# Varying a nanobody against a bacterial RNA-binding protein

The target was a bacterial RNA-binding protein, possibly a single domain of it: MNANFLEGTFQLRSDYIPLCDLLKICDIAETGGEAGLLIIDGEVMVDGEVELRKRAKIRAGQVVSGDGFRIHIAPAP

The starting nanobody, numbered sequentially like the target, was: QVQLVETGGGLVQPGGSLRLSCTASGFTLSKHTMNWVRQAPGKGLEWLSLIGGRLGMISYADSVKGRFTISRDNAKNTLYLQMNSLQPDDTAVYFCARQNFLLRRSPNFGLAHWGQGTQVTVSS

The predicted pose of the binder on its target:
């Protein structure tokens, strides 16, 4: 299976990052509006379950995924 | 306005090498997941490689892994595809394209902005 797929690790700068901000910093969405649309439409999962809250706090050890992406969350140094 | 322009295609002999360029305007290339895809005559689209935005994660299709290398030059806002050990079945029009994750998965890999393409012909 050789479909395009963005997978990698995001290292937190503090205890958490809001979900919409994570999508922006990983360049999955260009704007907060775009990030919000992905989340509200049910296109984003956290640890395999759909997350609808744009401001959900994403913490170390979690995996944020959707169609064409999977981001593993590493703790702050 | 978003624009992508591919250059560097041409005629090359089997076993040869070629470097494709994709110059972006209207956006900062390094803030987006960028892809190379190709289309051989009469065939569907084949995804080849991507490079992620700020994090720079890289992936390749199995068919080109080890032969093709994606890279970018942020100062020139340009994406590259270095193609080595080219064979006749690499003959195709090559496109660079910007990923749009808002699109549902589709036959075109969720790619929203495309260049015009550049022809690569591998022939004796």

All structures and binding effects described here were computed, not measured.

## The binder's three CDR loops

The first variant combined His32→Lys in CDR1 with Gln99→His in CDR3. The starting nanobody could not be placed reliably on the target, so neither original residue had known contacts. The predicted effect on binding was neutral, and the start remained the parent sequence. The variant's placement was also uncertain, leaving no contacts to interpret.

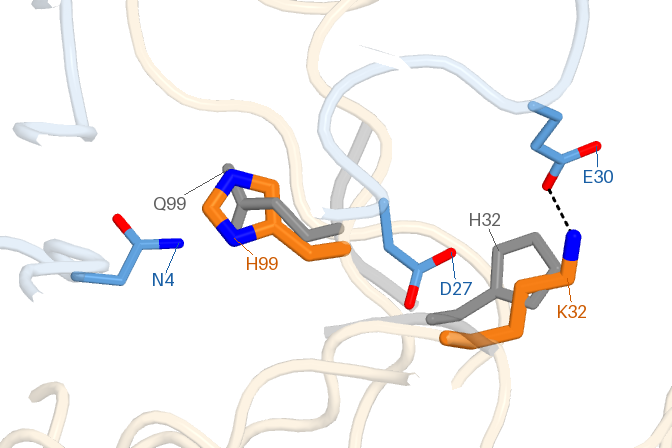
His32→Lys and Gln99→His, with old side chains in gray, new ones in orange, and target Asn4, Asp27 and Glu30 in blue. Only one of the repeated predictions is pictured each time, with dashes for its possible hydrogen bonds; a bond that most other predictions lack is treated as absent in the text.

Met57→Tyr in CDR2 and Leu102→Val in CDR3 also replaced residues with unknown partners. As modeled, the pair appeared to impair binding and was dropped. One side chain became aromatic and the other shorter, but without a dependable structure the loss went unexplained.

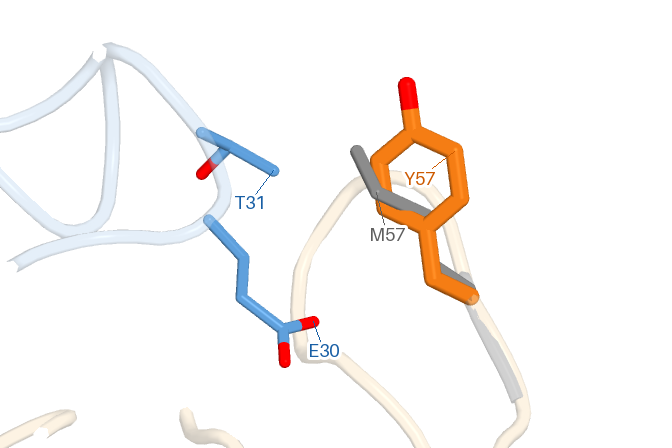
Met57→Tyr near target Glu30 and Thr31, with the old binder superimposed on the new pose.

Leu55→Met in CDR2 came with Pro107→Gly in CDR3, again with no established contacts beforehand. Introduced into this binder, they were a predicted improvement, and both entered the parent sequence. The complex now had a well-defined arrangement, with Met55 resting against target Phe10 and Cys26 and Gly107 making no consistent contact. Flexible methionine may have fitted that nonpolar patch, or removing proline may have let CDR3 settle differently.

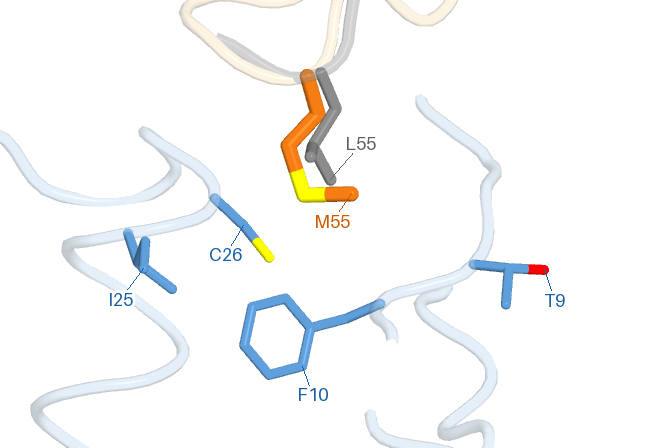
Leu55→Met beside target Thr9, Phe10, Ile25 and Cys26.

## Around the target's N-terminal segment and Asp67

Met57→Val changed a residue lying against target Leu6, Glu7, Gly8 and Ile71. Its companion, Phe109→Gln, replaced one that touched target Met1, Ala3 and Asn4 and hydrogen-bonded to Asn4 through its backbone. Together they pushed predicted binding sharply downward and were discarded. No reliable placement remained. Losing the ring's cover over the target's N-terminus was a plausible cause, although valine could have contributed.

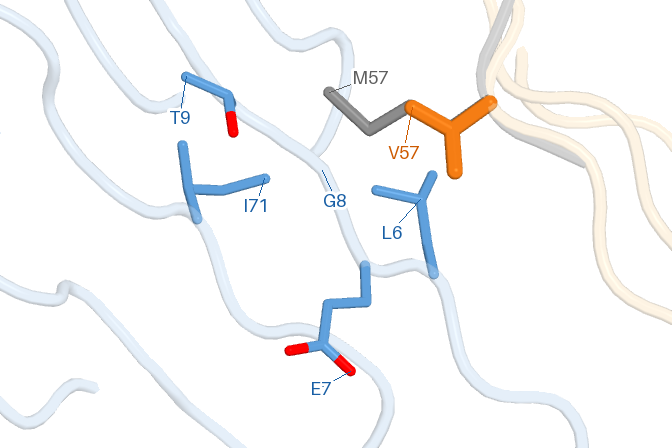
Met57→Val overlaid on the earlier pose, with target Leu6, Glu7, Gly8 and Ile71.

Leu102→Ala and Arg104→Lys shortened two CDR3 side chains. Leucine had leaned on target helix residues Glu34, Leu37 and Leu38, while arginine had hydrogen-bonded to target Asn4 and Asp67 and formed a salt bridge with the latter. This variant was predicted to stick about as well as the parent sequence, which was retained. Ala102 only grazed target Leu38, Lys104 only brushed Glu43 and Asp67, and binder His32, Thr33 and Asn35 lost contacts too. The thinner interface did not explain the even result, though keeping a positive charge near acidic residues may have helped.

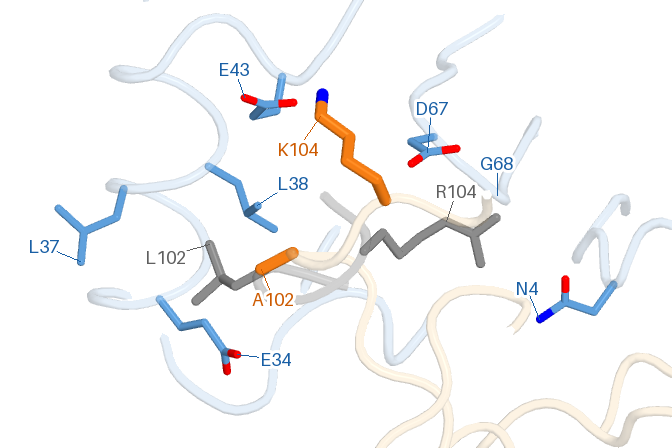
Leu102→Ala and Arg104→Lys among target Asn4, Glu34, Leu37, Leu38, Glu43 and Asp67.

Leu50→Phe enlarged a CDR2 residue touching target Asn4, Phe5 and Leu6, while Arg98→Trp replaced a salt-bridge partner of target Glu30. Predicted affinity was greatly reduced, and neither mutation was kept. The variant had no trustworthy docking position. Crowding by either ring, or the loss of the charge pair, could have been responsible.

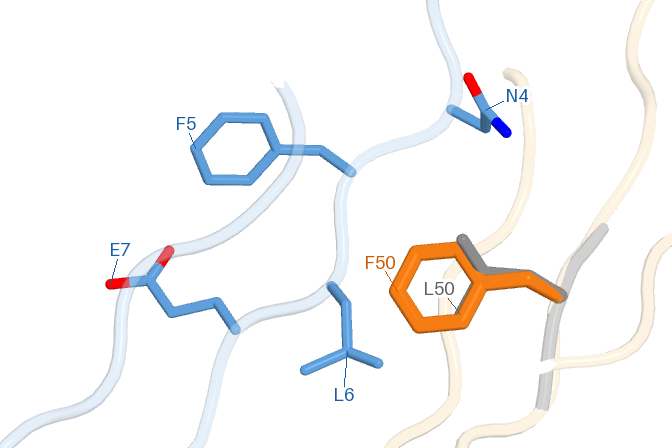
Leu50→Phe superimposed on the earlier pose, beside target Asn4, Phe5, Leu6 and Glu7.

Gln99→Ser and Arg104→Asn altered two hydrogen-bond partners of target Asn4, the arginine also being paired with target Asp67. Their computed effect on binding was strongly unfavorable, so the parent sequence stood. The binding geometry became uncertain. The shorter side chains may have failed to reach Asn4, and asparagine, unlike the lysine tolerated earlier, offered Asp67 no positive charge.

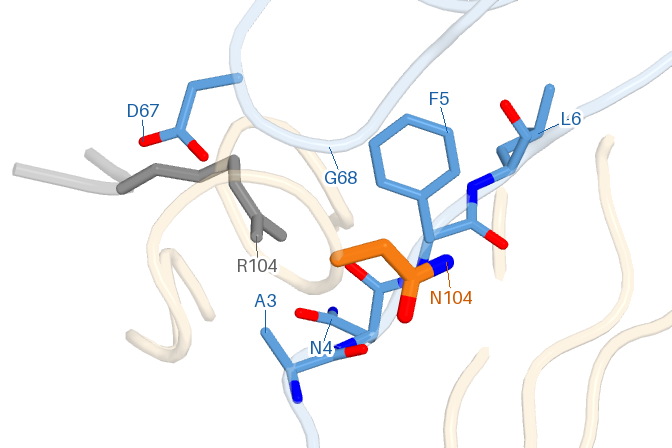
Arg104→Asn overlaid on the earlier pose, near target Asn4, Asp67 and Gly68.

Phe101→Tyr added a hydroxyl to a ring nestled among target Leu6, Ile28, Gly68 and Phe69, and Phe109→Gln again removed the ring over the target's N-terminus. In the model, the pair appeared to impair binding severely and was set aside. No convincing complex emerged. A hydroxyl can be costly to bury in a nonpolar pocket, but both variants containing Gln109 fared badly, so tyrosine could not be singled out.

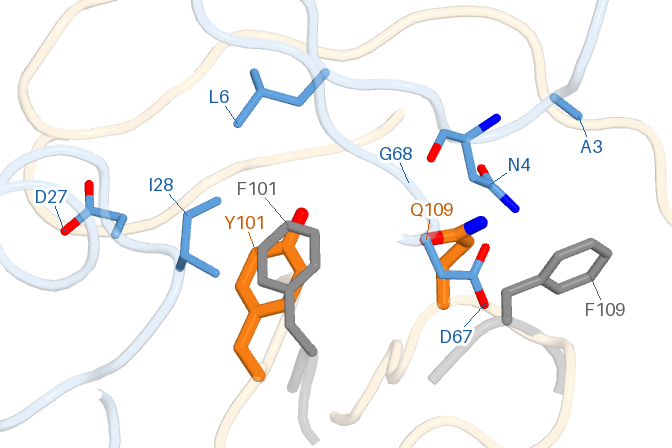
Phe101→Tyr and Phe109→Gln with target Ala3, Asn4, Leu6, Ile28 and Gly68.

## CDR2 and the target's first strand

Met57→Ser, made alone, trimmed the side chain that lay across target Leu6, Glu7, Gly8 and Ile71. In this binder it was an improvement for predicted binding and was carried forward. Ser57 hydrogen-bonded to the backbone of target Glu7. Nearby, binder Met55 gained contact with target Leu6 and Gly8, and binder Arg54 bonded to the backbone of target Ile25, although binder Thr33 lost touch with Leu6. A small hydroxyl probably suited the exposed strand backbone while leaving room for its neighbors.

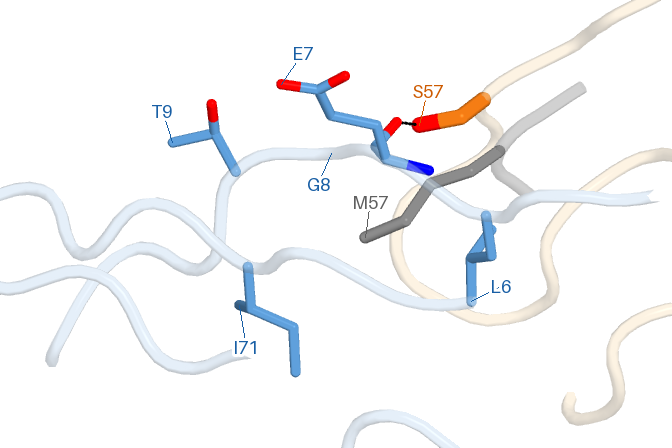
Met57→Ser beside target Leu6, Glu7, Gly8, Thr9 and Ile71.

Leu50→Arg replaced a leucine that now rested on target Asn4 and Phe5. It drove modeled binding steeply downward and was rejected. The nanobody could no longer be positioned with confidence, suggesting that a long, charged side chain fitted poorly where a compact, nonpolar one had been.

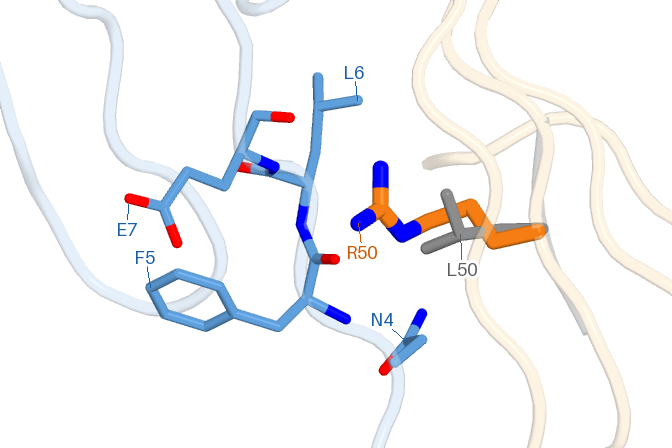
Leu50→Arg laid over the earlier pose, with target Asn4, Phe5, Leu6 and Glu7.

Met55→Ile was paired with Ala112→Ser in CDR3. Methionine had touched target Leu6, Gly8, Cys26 and Ile71, whereas alanine had no regular partner. The binder bearing both was expected to hold the target better than the parent sequence, and took its place. Ile55 lay along target Leu6, Gly8 and Thr9, Ser112 just reached target Glu30, and binder Arg54 lost its bond to Ile25. The stiffer, branched isoleucine may have matched the strand better, but its share could not be separated from serine's.

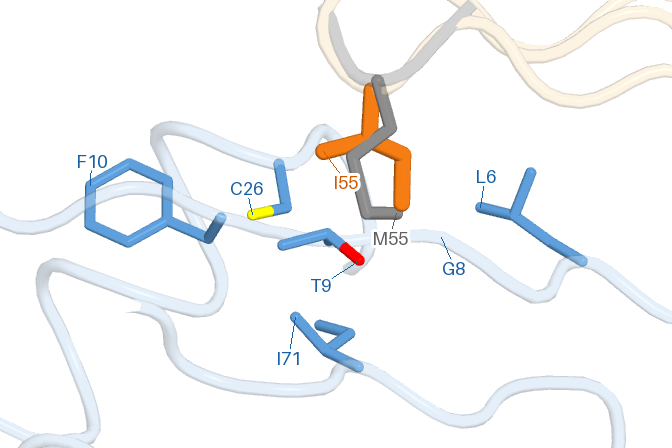
Met55→Ile among target Leu6, Gly8, Thr9, Phe10, Cys26 and Ile71.

## Around the target's Asp27–Glu30 loop

Ser112→Arg put a positive charge where serine had lightly touched target Glu30. Computed affinity was much reduced, and serine stayed. With no credible placement, no salt bridge could be established. Arginine was perhaps too large for the site, since an opposite charge helps only if the side chain carrying it fits.

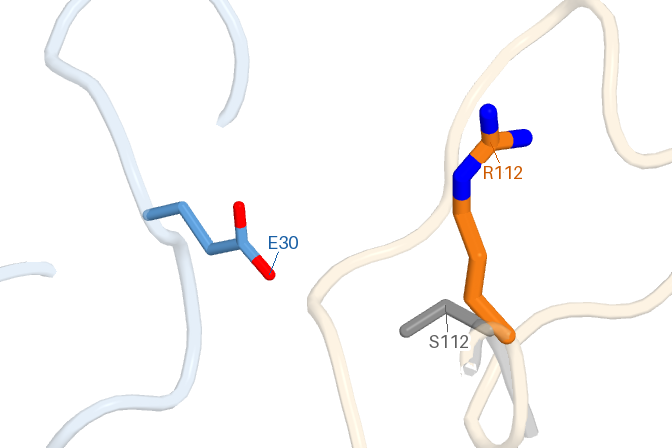
Ser112→Arg overlaid on the earlier pose, next to target Glu30.

His32→Arg changed a residue that touched and hydrogen-bonded to target Asp27, and Ser59→Phe changed one bonded to the backbone of target Phe5. The predicted effect on binding was highly unfavorable, and both were dropped. The complex was left poorly defined. Phenylalanine could not supply serine's side-chain hydrogen bond and may have crowded the target, while arginine may have been too bulky beside Asp27.

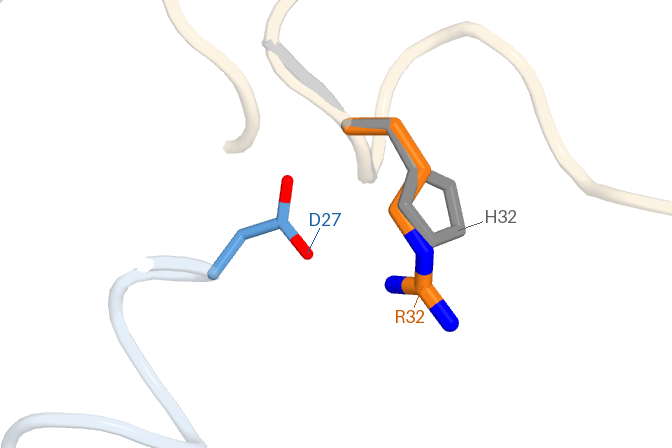
His32→Arg superimposed on the earlier pose, beside target Asp27.

His32→Lys returned, this time with Thr33→Asn. Both old residues had hydrogen-bonded to target Asp27, threonine through its backbone. As modeled, the pair appeared to enhance binding greatly, and it joined the parent sequence. Lys32 formed a salt bridge with Asp27. Asn33 kept the backbone bond, added bonds to the main chain of target Cys26 and Asp27, and touched target Leu6. Binder Phe101 gained a backbone-to-backbone bond with target Ile28, and binder Ile55 and Asn100 reached target Ile71 and Glu30, respectively, while binder Leu50 parted from Phe5.

Charge pairing and backbone bonding probably secured the target loop together. Lys32 had brought no gain alongside His99 in the starting nanobody, so any benefit from it may have depended on its surroundings.

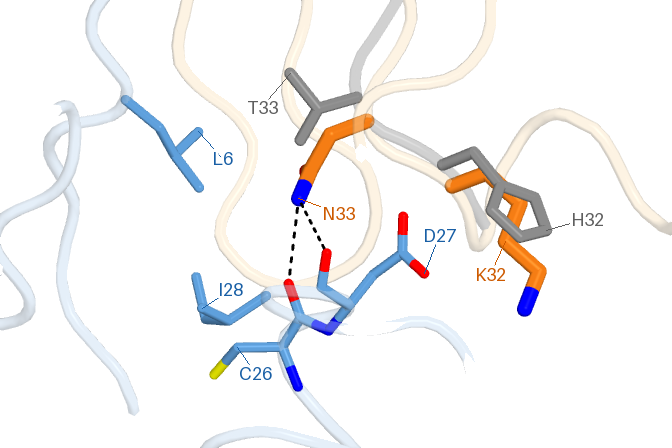
His32→Lys and Thr33→Asn with target Leu6, Cys26, Asp27 and Ile28.

Lys31→Glu reversed a charge that skimmed target Asp27, and Arg54→Gly removed a side chain resting on target Ile25 near the similarly charged target Arg13. The mutations sent predicted binding far downward and were not adopted. Neither new residue kept a stable contact, and binder Leu50, Ile55 and Ser59 lost their respective links to target Leu6, Thr9 and Phe5. Any relief of repulsion from Arg13 was apparently outweighed, perhaps by lost packing, a looser CDR2 or a new negative charge near Asp27.

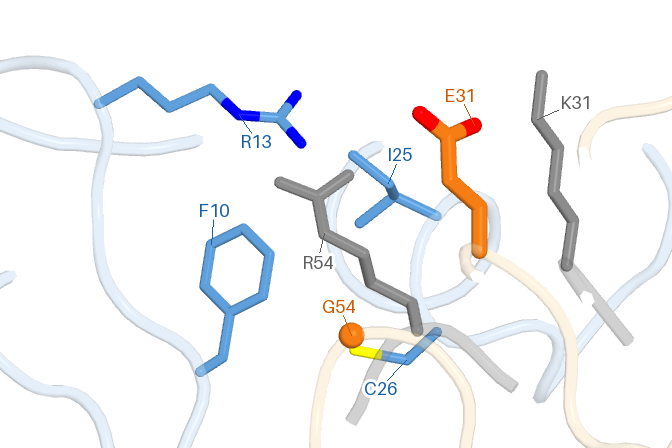
Lys31→Glu and Arg54→Gly with target Phe10, Arg13, Ile25 and Cys26.

Lys32→Arg exchanged the salt-bridge partner of target Asp27, while Leu102→Gln made the contact with target Glu34, Leu37 and Leu38 polar. Introduced together, they were a major setback for predicted binding, and the parent sequence was kept. No dependable binding mode remained. Both variants with Arg32 had fared badly, hinting that charge alone was insufficient there. Alanine had been tolerated at position 102, so any harm from glutamine more likely came from burying a polar amide than from losing leucine's contacts.

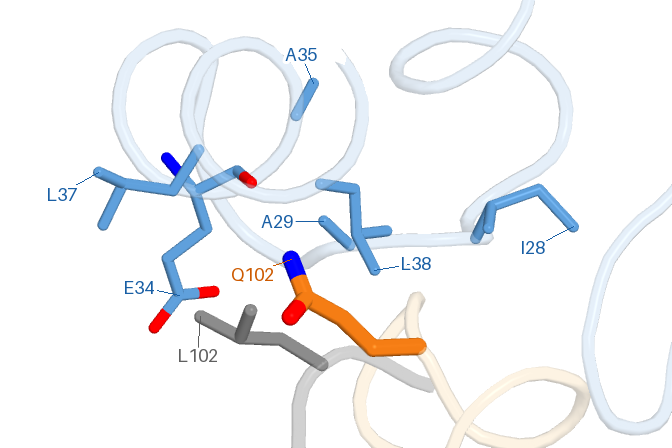
Leu102→Gln laid over the earlier pose, near target Ile28, Glu34, Leu37 and Leu38.

## The interface as a whole

The best design was the variant that added Lys32 and Asn33 to the inherited Ile55, Ser57, Gly107 and Ser112. It had a confidently modeled interface and was predicted to bind far better than the start.

Its sequence was: QVQLVETGGGLVQPGGSLRLSCTASGFTLSKKNMNWVRQAPGKGLEWLSLIGGRIGSISYADSVKGRFTISRDNAKNTLYLQMNSLQPDDTAVYFCARQNFLLRRSGNFGLSHWGQGTQVTVSS

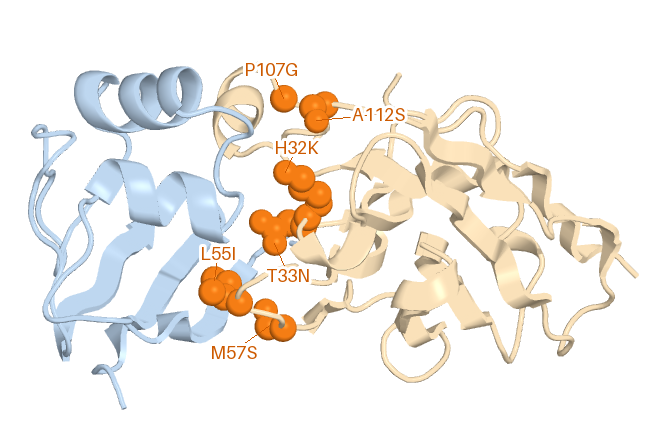
The final complex, with the target in pale blue, the binder in pale orange and side chains differing from the start as orange spheres.

The predictions favored a binder that engaged both the target's first strand and its Asp27 loop. Along the strand and just before it, they preferred aliphatic residues at binder positions 50 and 55 and small hydrogen-bonding ones at 57 and 59, with Ser57 the only gain shown in isolation. At the loop, they favored Lys32 together with Asn33, and a small residue at 112, where serine ultimately hydrogen-bonded to target Glu30.

In CDR3, the favored design kept Phe101 in its nonpolar pocket, Phe109 and Gln99 at target Asn4, and a nonpolar residue at 102. Positive charges at 104 and 105 faced target Asp67, Asp41 and Glu43. The predictions argued most directly against arginine at binder positions 50 and 112. With less certainty, because the mutations came in pairs, they also disfavored Arg32, Glu31 with Gly54, aromatic rings at 50, 59 or 98, an uncharged residue at 104, and glutamine at 102 or 109.